User: How does an antibody grip a mostly helical surface where charged side chains sit among greasy and aromatic ones? The target is a bacterial ATP-cone domain-containing protein.

Target sequence: MRKMEKKMVVKRDGTNEEFDRNKVFNSIVGATGTPEEAEKITSGIESWVNNSMEPIKTLDIRSRVAAALKGTNPTAAQLYETYEKPA

Starting antibody Fv: VH: EVQLVESGGGVVQPGGSLRLSCAASGFTLSKYNMHWVRQAPGKGLEWVSVIIGLGSPTYYADSVKGRFSISRDDSKNSLYLQMNSLRTEDTALYYCAKVDYYFDDDGFFFPGGLDVWGQGTTVTVSS VL: QSVLTQPPSASGTPGQRVTISCSGSSSYIEYILINWYQQLPGTAPKLLIYSNDKRPSGVPDRFSGSKSGTSASLAISGLQSEDEADYYCAAPYRNNAYVFGGGTKLTVL

The two are predicted to dock like this:
Amino acid sequence: MRKMEKKMVVKRDGTNEEFDRNKVFNSIVGATGTPEEAEKITSGIESWVNNSMEPIKTLDIRSRVAAALKGTNPTAAQLYETYEKPA
Amino acid sequence: EVQLVESGGGVVQPGGSLRLSCAASGFTLSKYNMHWVRQAPGKGLEWVSVIIGLGSPTYYADSVKGRFSISRDDSKNSLYLQMNSLRTEDTALYYCAKVDYYFDDDGFFFPGGLDVWGQGTTVTVSS
Amino acid sequence: QSVLTQPPSASGTPGQRVTISCSGSSSYIEYILINWYQQLPGTAPKLLIYSNDKRPSGVPDRFSGSKSGTSASLAISGLQSEDEADYYCAAPYRNNAYVFGGGTKLTVL
Repeated sequence: MRKMEKKMVVKRDGTNEEFDRNKVFNSIVGATGTPEEAEKITSGIESWVNNSMEPIKTLDIRSRVAAALKGTNPTAAQLYETYEKPA
Repeated sequence: EVQLVESGGGVVQPGGSLRLSCAASGFTLSKYNMHWVRQAPGKGLEWVSVIIGLGSPTYYADSVKGRFSISRDDSKNSLYLQMNSLRTEDTALYYCAKVDYYFDDDGFFFPGGLDVWGQGTTVTVSS
Repeated sequence: QSVLTQPPSASGTPGQRVTISCSGSSSYIEYILINWYQQLPGTAPKLLIYSNDKRPSGVPDRFSGSKSGTSASLAISGLQSEDEADYYCAAPYRNNAYVFGGGTKLTVL
């Protein structure tokens, strides 16, 4: 029976870790500077992760974040997708 | 090296105007959220304004909204703060500051703090 | 009033461990990242801790940050006389705003 607690995600290296909504939220706030928008996007991702029948990859969560930002804050979406620290 | 240098401060009467500049070197200013932060003599830090990187959205503290305008000139790699209708309570040392971002190995980034600050430029509003 | 509240002062003697608190006025603060800044007399602020508990390169490991609920804390172990400064907590806040705490003046006795 499906439960709402302790959903696991798969990292790039194949290891598992517990889904951490606060990690997603904190990452988005860096892209938007807007905690309200970060909460909205995070809640949508949390619902998707909780309702998914298969293990969710962290890279797929990141792709979902970028797509959500593109529709509501194109400037922040571009920063999130293309940011590179100067050499 | 990454560096910010503010200029344009001075003494002005209430109701007057000043334009502050912040010259950036060692990084492309338009890629980052850039902030103005001020500090009145003997007081704490007060956030003033931000311009969002890779775009143009600007945001302001309530105390300056409608009077101050943040902008940037990408060709000069410089940030500006146009200050109009100045009041005595705007007297402060004005800093510009850069936000940084980090990526983890899963492709998530984390917001950093204001990691690079200038030395500030002094604005005095007095009659 | 203040979104982030700090005690106005703190003190310690060399070698001690001191902590500076930063309390949020809203449950919203529970979910945002807290940064800490050190401001030595006559100088610009310096980023000391970001994202609750991370140190930028060049910041000694005797400075540490933590957060629990709506309260954050900066700890300084092995207190030195050159740590005498003002310390500010800060965070991103709604509508792309950034907010600072009122600051804590640390005196090294």

Expert: It has to cover nonpolar surface without leaving polar groups stranded from water. The starting design reaches the site mainly through CDR-H3 of the heavy chain (HC), with the light chain (LC) alongside. Numbering is sequential along each chain. All structures and outcomes here come from a prediction model, so real binding may differ.

User: Each round is judged against the parent, the best design so far. What comes of HC S56->P in CDR-H2 with LC N96->G in CDR-L3?

Expert: The pair is predicted to be helpful, and both changes enter the parent. HC P56 grazes target T75, where serine had no stable contact. LC N96 hydrogen-bonded to the backbone of target T32 and G33, whereas glycine only brushes G33 and T34. Other contacts appear: HC Y59 with target T34, LC P92 with target V29, and the LC N95 backbone with target E36. The loops may seat better, though this round cannot apportion credit.

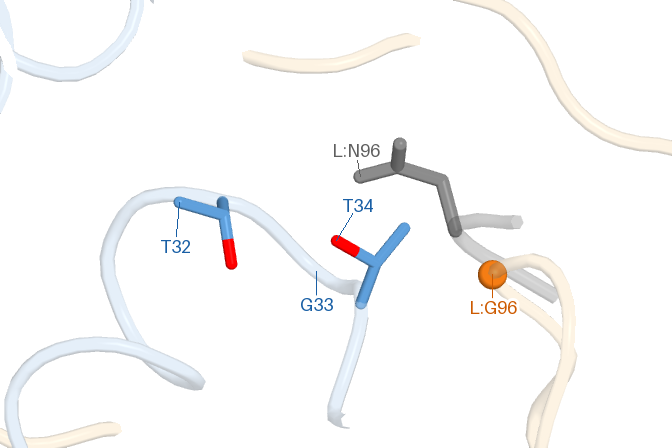
LC N96->G beside target T32, G33 and T34, with the old side chain gray, the new one orange and the target blue. In every panel, a dashed line is a polar contact in that particular model; only those that persist from model to model count as bonds in the text.

User: What about HC Y32->F in CDR-H1 with HC F110->M in CDR-H3?

Expert: Together they are predicted to be harmless, with no gain, so the parent stays. HC position 32 loses its hydrogen bond and most of its packing with target Y83. Methionine keeps the old ring's contacts with target K23 and S27, but not N26. HC D106 also loses hydrogen bonds to target R12 and T58, at no evident net cost.

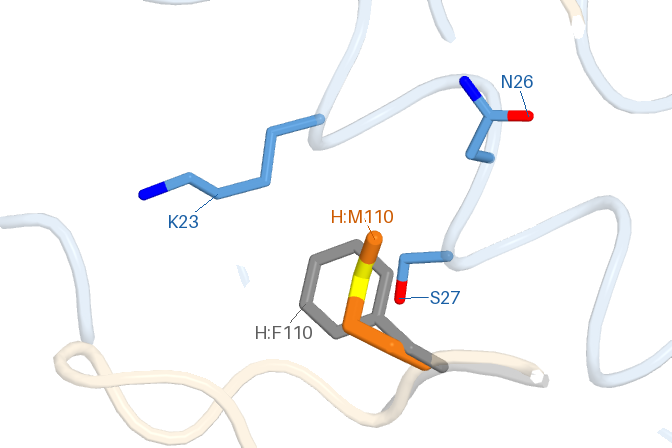
HC F110->M with target K23, N26 and S27.

User: And HC D104->Y in CDR-H3 with LC L33->M in CDR-L1?

Expert: That combination is predicted to be very harmful. In the parent, HC D104 forms a salt bridge with target K23, and LC L33 rests against target N26. The variant cannot be placed reliably on the target. Losing the charge pair is a plausible cause, but the methionine may share the blame.

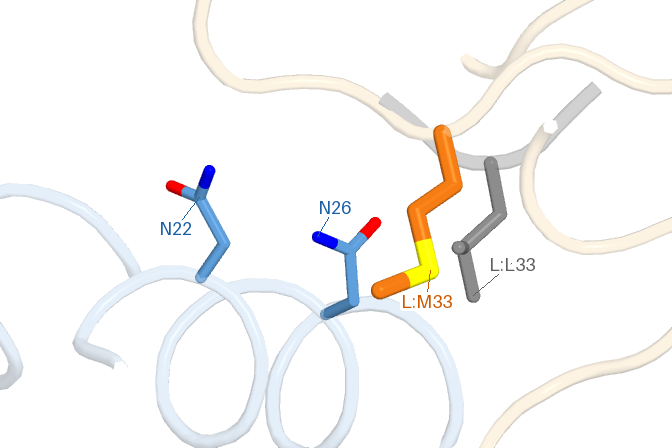
LC L33->M with target N22 and N26.

User: Suppose LC G96->N restores the asparagine?

Expert: The reversal is predicted to be harmful. Asparagine merely skims target A31 and T32, without regaining its hydrogen bonds. The binder shifts, gaining a salt bridge from LC R94 to target E36 but parting HC L54 from target L79 and HC Y59 from target T34. With HC P56 held constant, this isolates a benefit of glycine, perhaps its small size or backbone freedom.

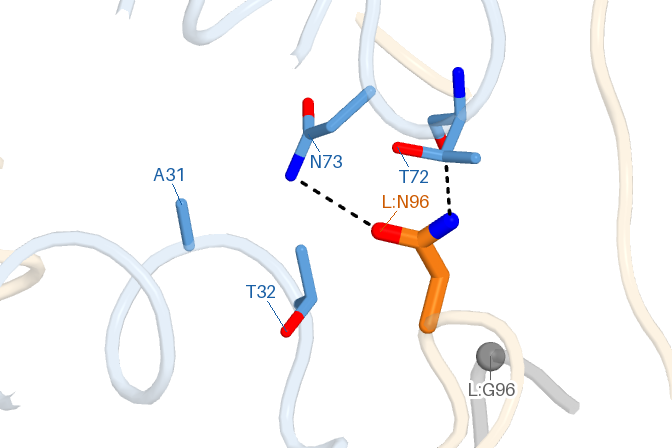
LC G96->N with target A31, T32, T72 and N73, the old binder overlaid on the new pose.

User: How does HC Y32->T fare?

Expert: It is predicted to be neutral and is not kept. Tyrosine packed against target Y83 and hydrogen-bonded to it, while threonine makes no lasting contact. Since phenylalanine was also tolerated, neither hydroxyl nor ring seems essential.

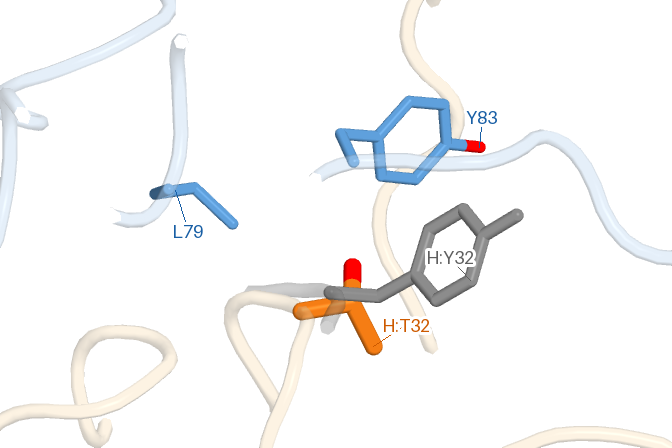
HC Y32->T with target L79 and Y83.

User: What does HC D106->L do in CDR-H3?

Expert: This change is predicted to be severely harmful. Aspartate lies against target K11, pairs with K23, and hydrogen-bonds to T58 and the R12 backbone, despite the like charge of E17 nearby. With leucine, no trustworthy pose emerges. A hydrocarbon side chain probably leaves this polar patch without a partner.

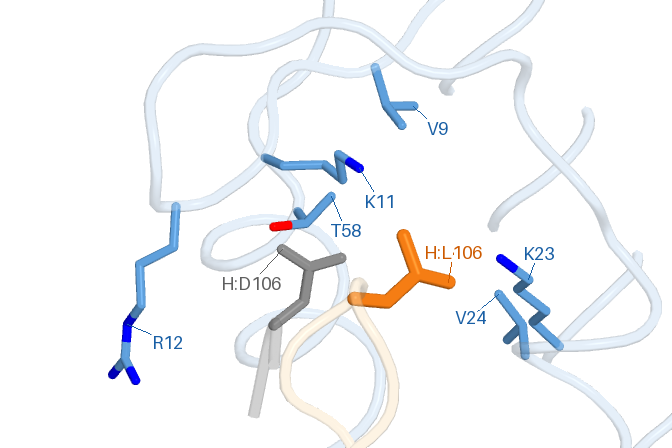
HC D106->L with target K11, R12, K23 and T58.

User: And LC Y93->R in CDR-L3?

Expert: It too is predicted to be very harmful. Tyrosine only grazed target P35, and arginine finds no stable partner, which hardly explains so large an effect. However, HC Y59 leaves target T34, LC I32 leaves target F25, and LC N95 loses its bond to target E36. The tyrosine may support the surrounding loops.

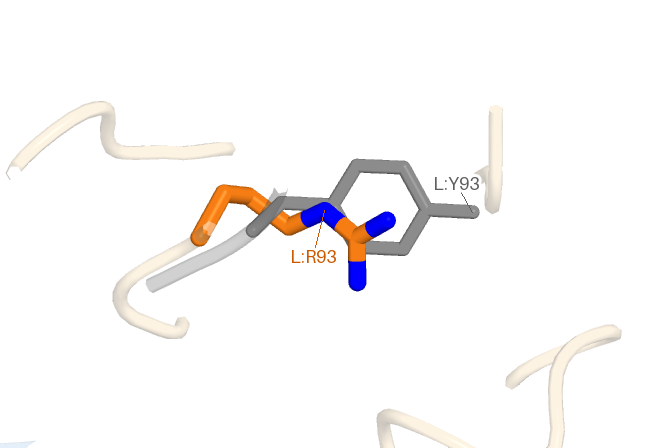
LC Y93->R, with the old binder overlaid on the new pose and no target residue near enough to draw.

User: What happens with HC F109->Y in CDR-H3 and LC Y28->G in CDR-L1?

Expert: These are predicted to be strongly harmful together. HC F109 nestles among target G30, A31, L79, Y80 and Y83, with its backbone bonded to S27, while LC Y28 covers target P35. The variant has no dependable pose. A hydroxyl may fit that snug site poorly, or glycine may loosen CDR-L1, and the two cannot be separated here.

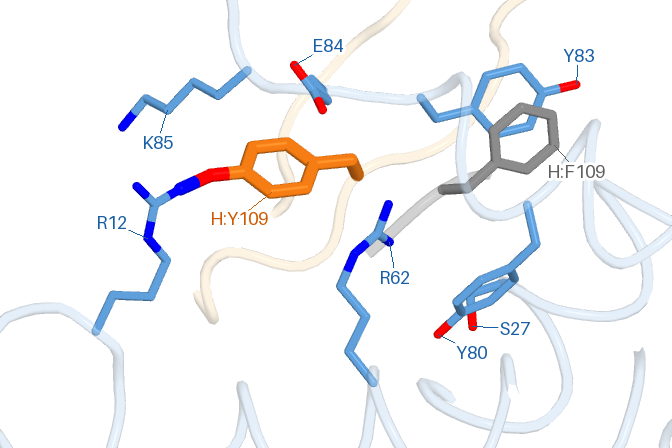
HC F109->Y with target S27, R62, Y80 and Y83.

User: How about HC K31->A in CDR-H1 with LC Y28->M?

Expert: The pair is predicted to be harmful. HC K31 lightly touched target L79 and Y83, LC Y28 lay on target P35, and neither replacement holds a contact. The binder moves, bringing HC F103 onto target T82 but pulling HC L54 and Y59 off the target. The lost ring may matter, though it does not change alone.

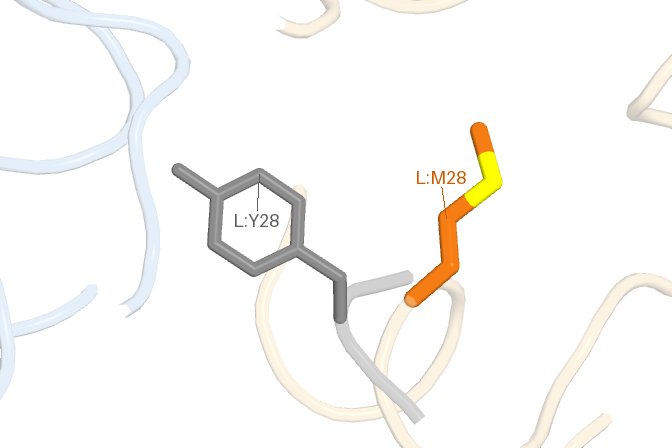
LC Y28->M, with the old binder overlaid on the new pose and no target residue within drawing range.

User: What of HC Y101->W in CDR-H3?

Expert: The larger ring is predicted to be harmful. Tyrosine sat against target L79 and Y83, but tryptophan only brushes L79. HC D106 loses its hydrogen bonds to target R12 and T58, although LC G96 gains one to target G33. The indole may fit this space poorly.

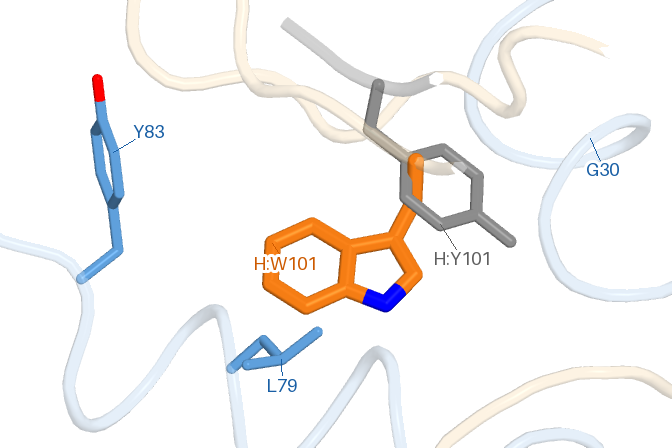
HC Y101->W with target G30, L79 and Y83.

User: And HC P56->I with HC Y101->F?

Expert: This combination is also predicted to be harmful. Isoleucine loses proline's light touch on target T75, and phenylalanine fails to keep tyrosine's packing on target L79 and Y83. The hydroxyl may help position the ring, or proline may steady CDR-H2.

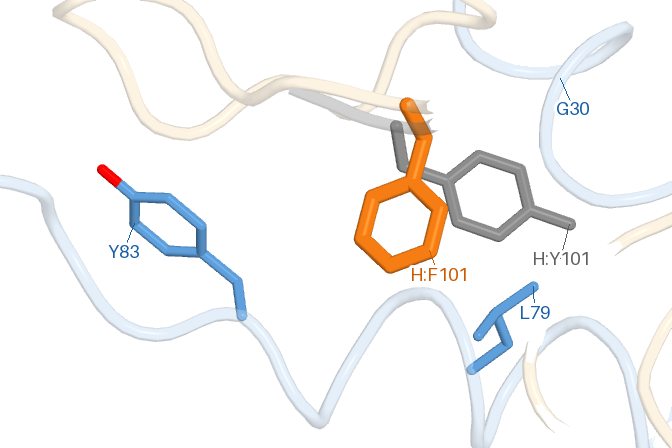
HC Y101->F with target G30, L79 and Y83.

User: What does HC P111->R bring to CDR-H3?

Expert: It is predicted to be helpful and joins the parent. Arginine keeps proline's packing on target G30 and adds a hydrogen bond to that residue's backbone. Glycine leaves its backbone accessible, and arginine can donate hydrogen bonds where proline cannot, which likely explains the gain.

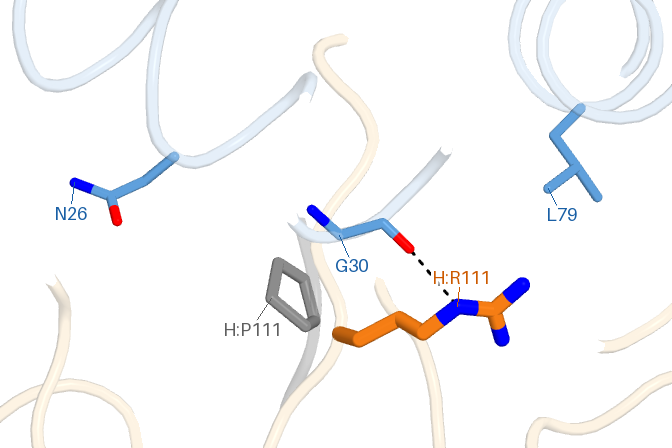
HC P111->R with target N26, G30 and L79.

User: What about HC F108->G in the same loop?

Expert: Removing that ring is predicted to be highly harmful. Phenylalanine packed among target K23, S27, I61 and R62, while glycine scarcely reaches R62. HC D106 also loses its salt bridges to target K11 and K23, and new HC F103 contacts with target E84 and K85 do not compensate. The ring probably anchors the loop tip.

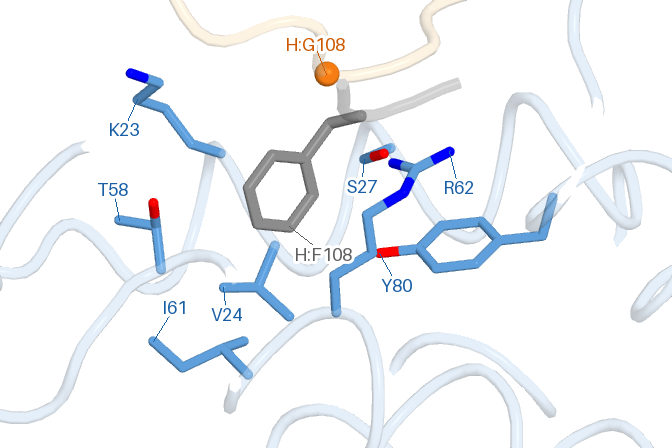
HC F108->G with target K23, S27, I61 and R62.

User: And HC D106->N with its neighbor, HC G107->Q?

Expert: Together they are predicted to be very harmful. Asparagine hydrogen-bonds to target T58 and the R12 backbone and avoids repulsion from E17, but gives up the salt bridges to K11 and K23. Glutamine keeps glycine's backbone bond to target R62 and adds packing on R12, R62 and Y83. Taken with the leucine result, this suggests the negative charge matters, though glutamine could also strain the loop.

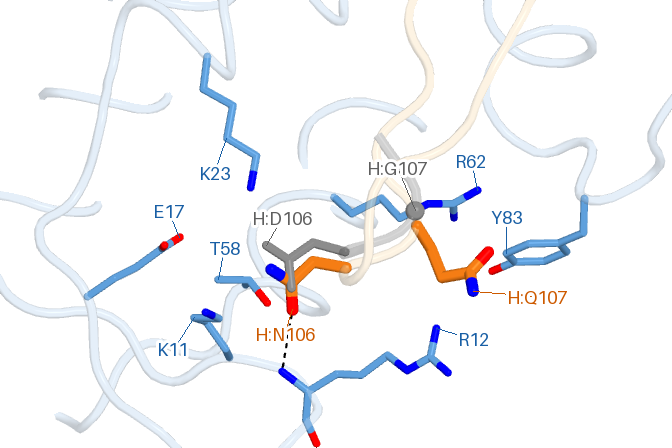
HC D106->N and G107->Q with target K11, R12, E17, K23, T58, R62 and Y83.

User: How does LC N95->D in CDR-L3 turn out?

Expert: It is predicted to be harmless but no improvement, so asparagine stays. The hydrogen bond to target E36 comes from the binder's backbone and survives. That may be why a like charge near E36 is tolerated.

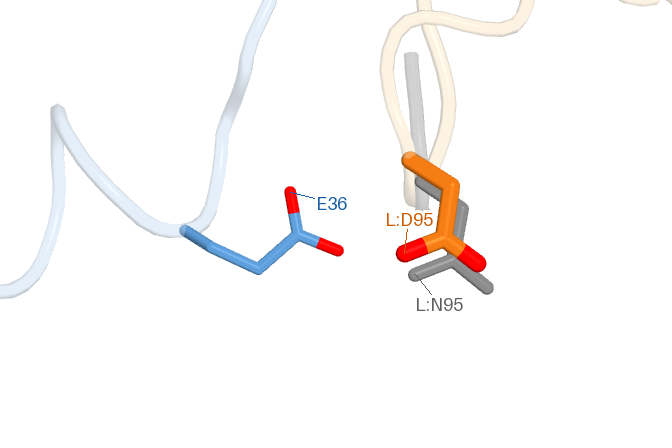
LC N95->D with target E36.

User: What follows from LC Y28->F with LC P92->G in CDR-L3?

Expert: The two are predicted to be harmful. LC Y28 lay against target F25 and P35, and LC P92 against target V29, but neither replacement stays in contact. LC I32, L33 and N95 also lose their links to target F25, N26 and E36, respectively. Either change could unsettle these loops.

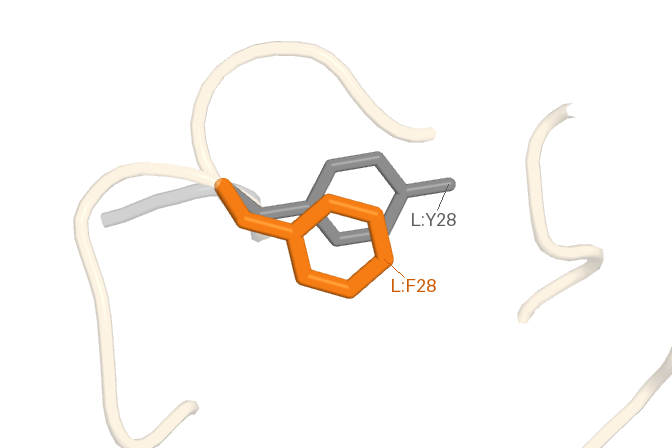
LC Y28->F, with the old binder overlaid on the new pose and no target residue close enough to show.

User: Which design is best overall, and what does this target want?

Expert: The best carries HC S56->P, HC P111->R and LC N96->G. It is predicted to be far better than the start, with moderate confidence in its interface.

Its sequence: VH: EVQLVESGGGVVQPGGSLRLSCAASGFTLSKYNMHWVRQAPGKGLEWVSVIIGLGPPTYYADSVKGRFSISRDDSKNSLYLQMNSLRTEDTALYYCAKVDYYFDDDGFFFRGGLDVWGQGTTVTVSS VL: QSVLTQPPSASGTPGQRVTISCSGSSSYIEYILINWYQQLPGTAPKLLIYSNDKRPSGVPDRFSGSKSGTSASLAISGLQSEDEADYYCAAPYRNGAYVFGGGTKLTVL

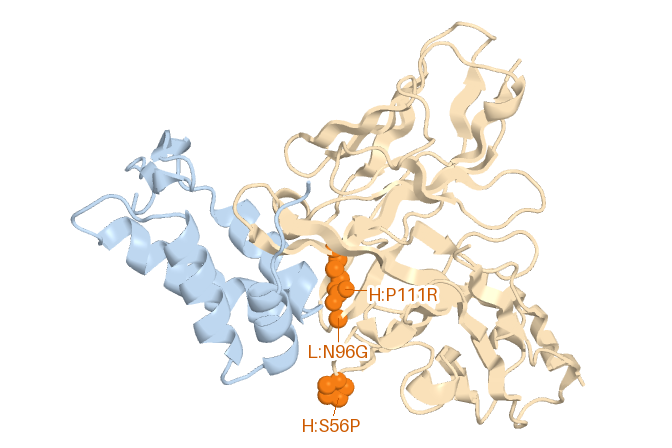
The whole final complex, with the target pale blue, the binder pale orange and side chains differing from the start as orange spheres.

The predictions favor an interface carried by CDR-H3: aspartate at HC 106 between target K11 and K23, a phenylalanine at HC 108 against target I61 and R62, and arginine at HC 111 bonding to the target G30 backbone. They also prefer tyrosine at HC 101 and LC 93, and glycine at LC 96.

Less certainly, because these change only in pairs, they favor keeping HC P56, D104, G107 and F109, and LC Y28, L33 and P92. HC 32, HC 110 and LC 95 appear more forgiving. The main things to avoid are removing the acid at HC 106, stripping the ring from HC 108, and disturbing the LC loops that cover target F25, V29 and P35.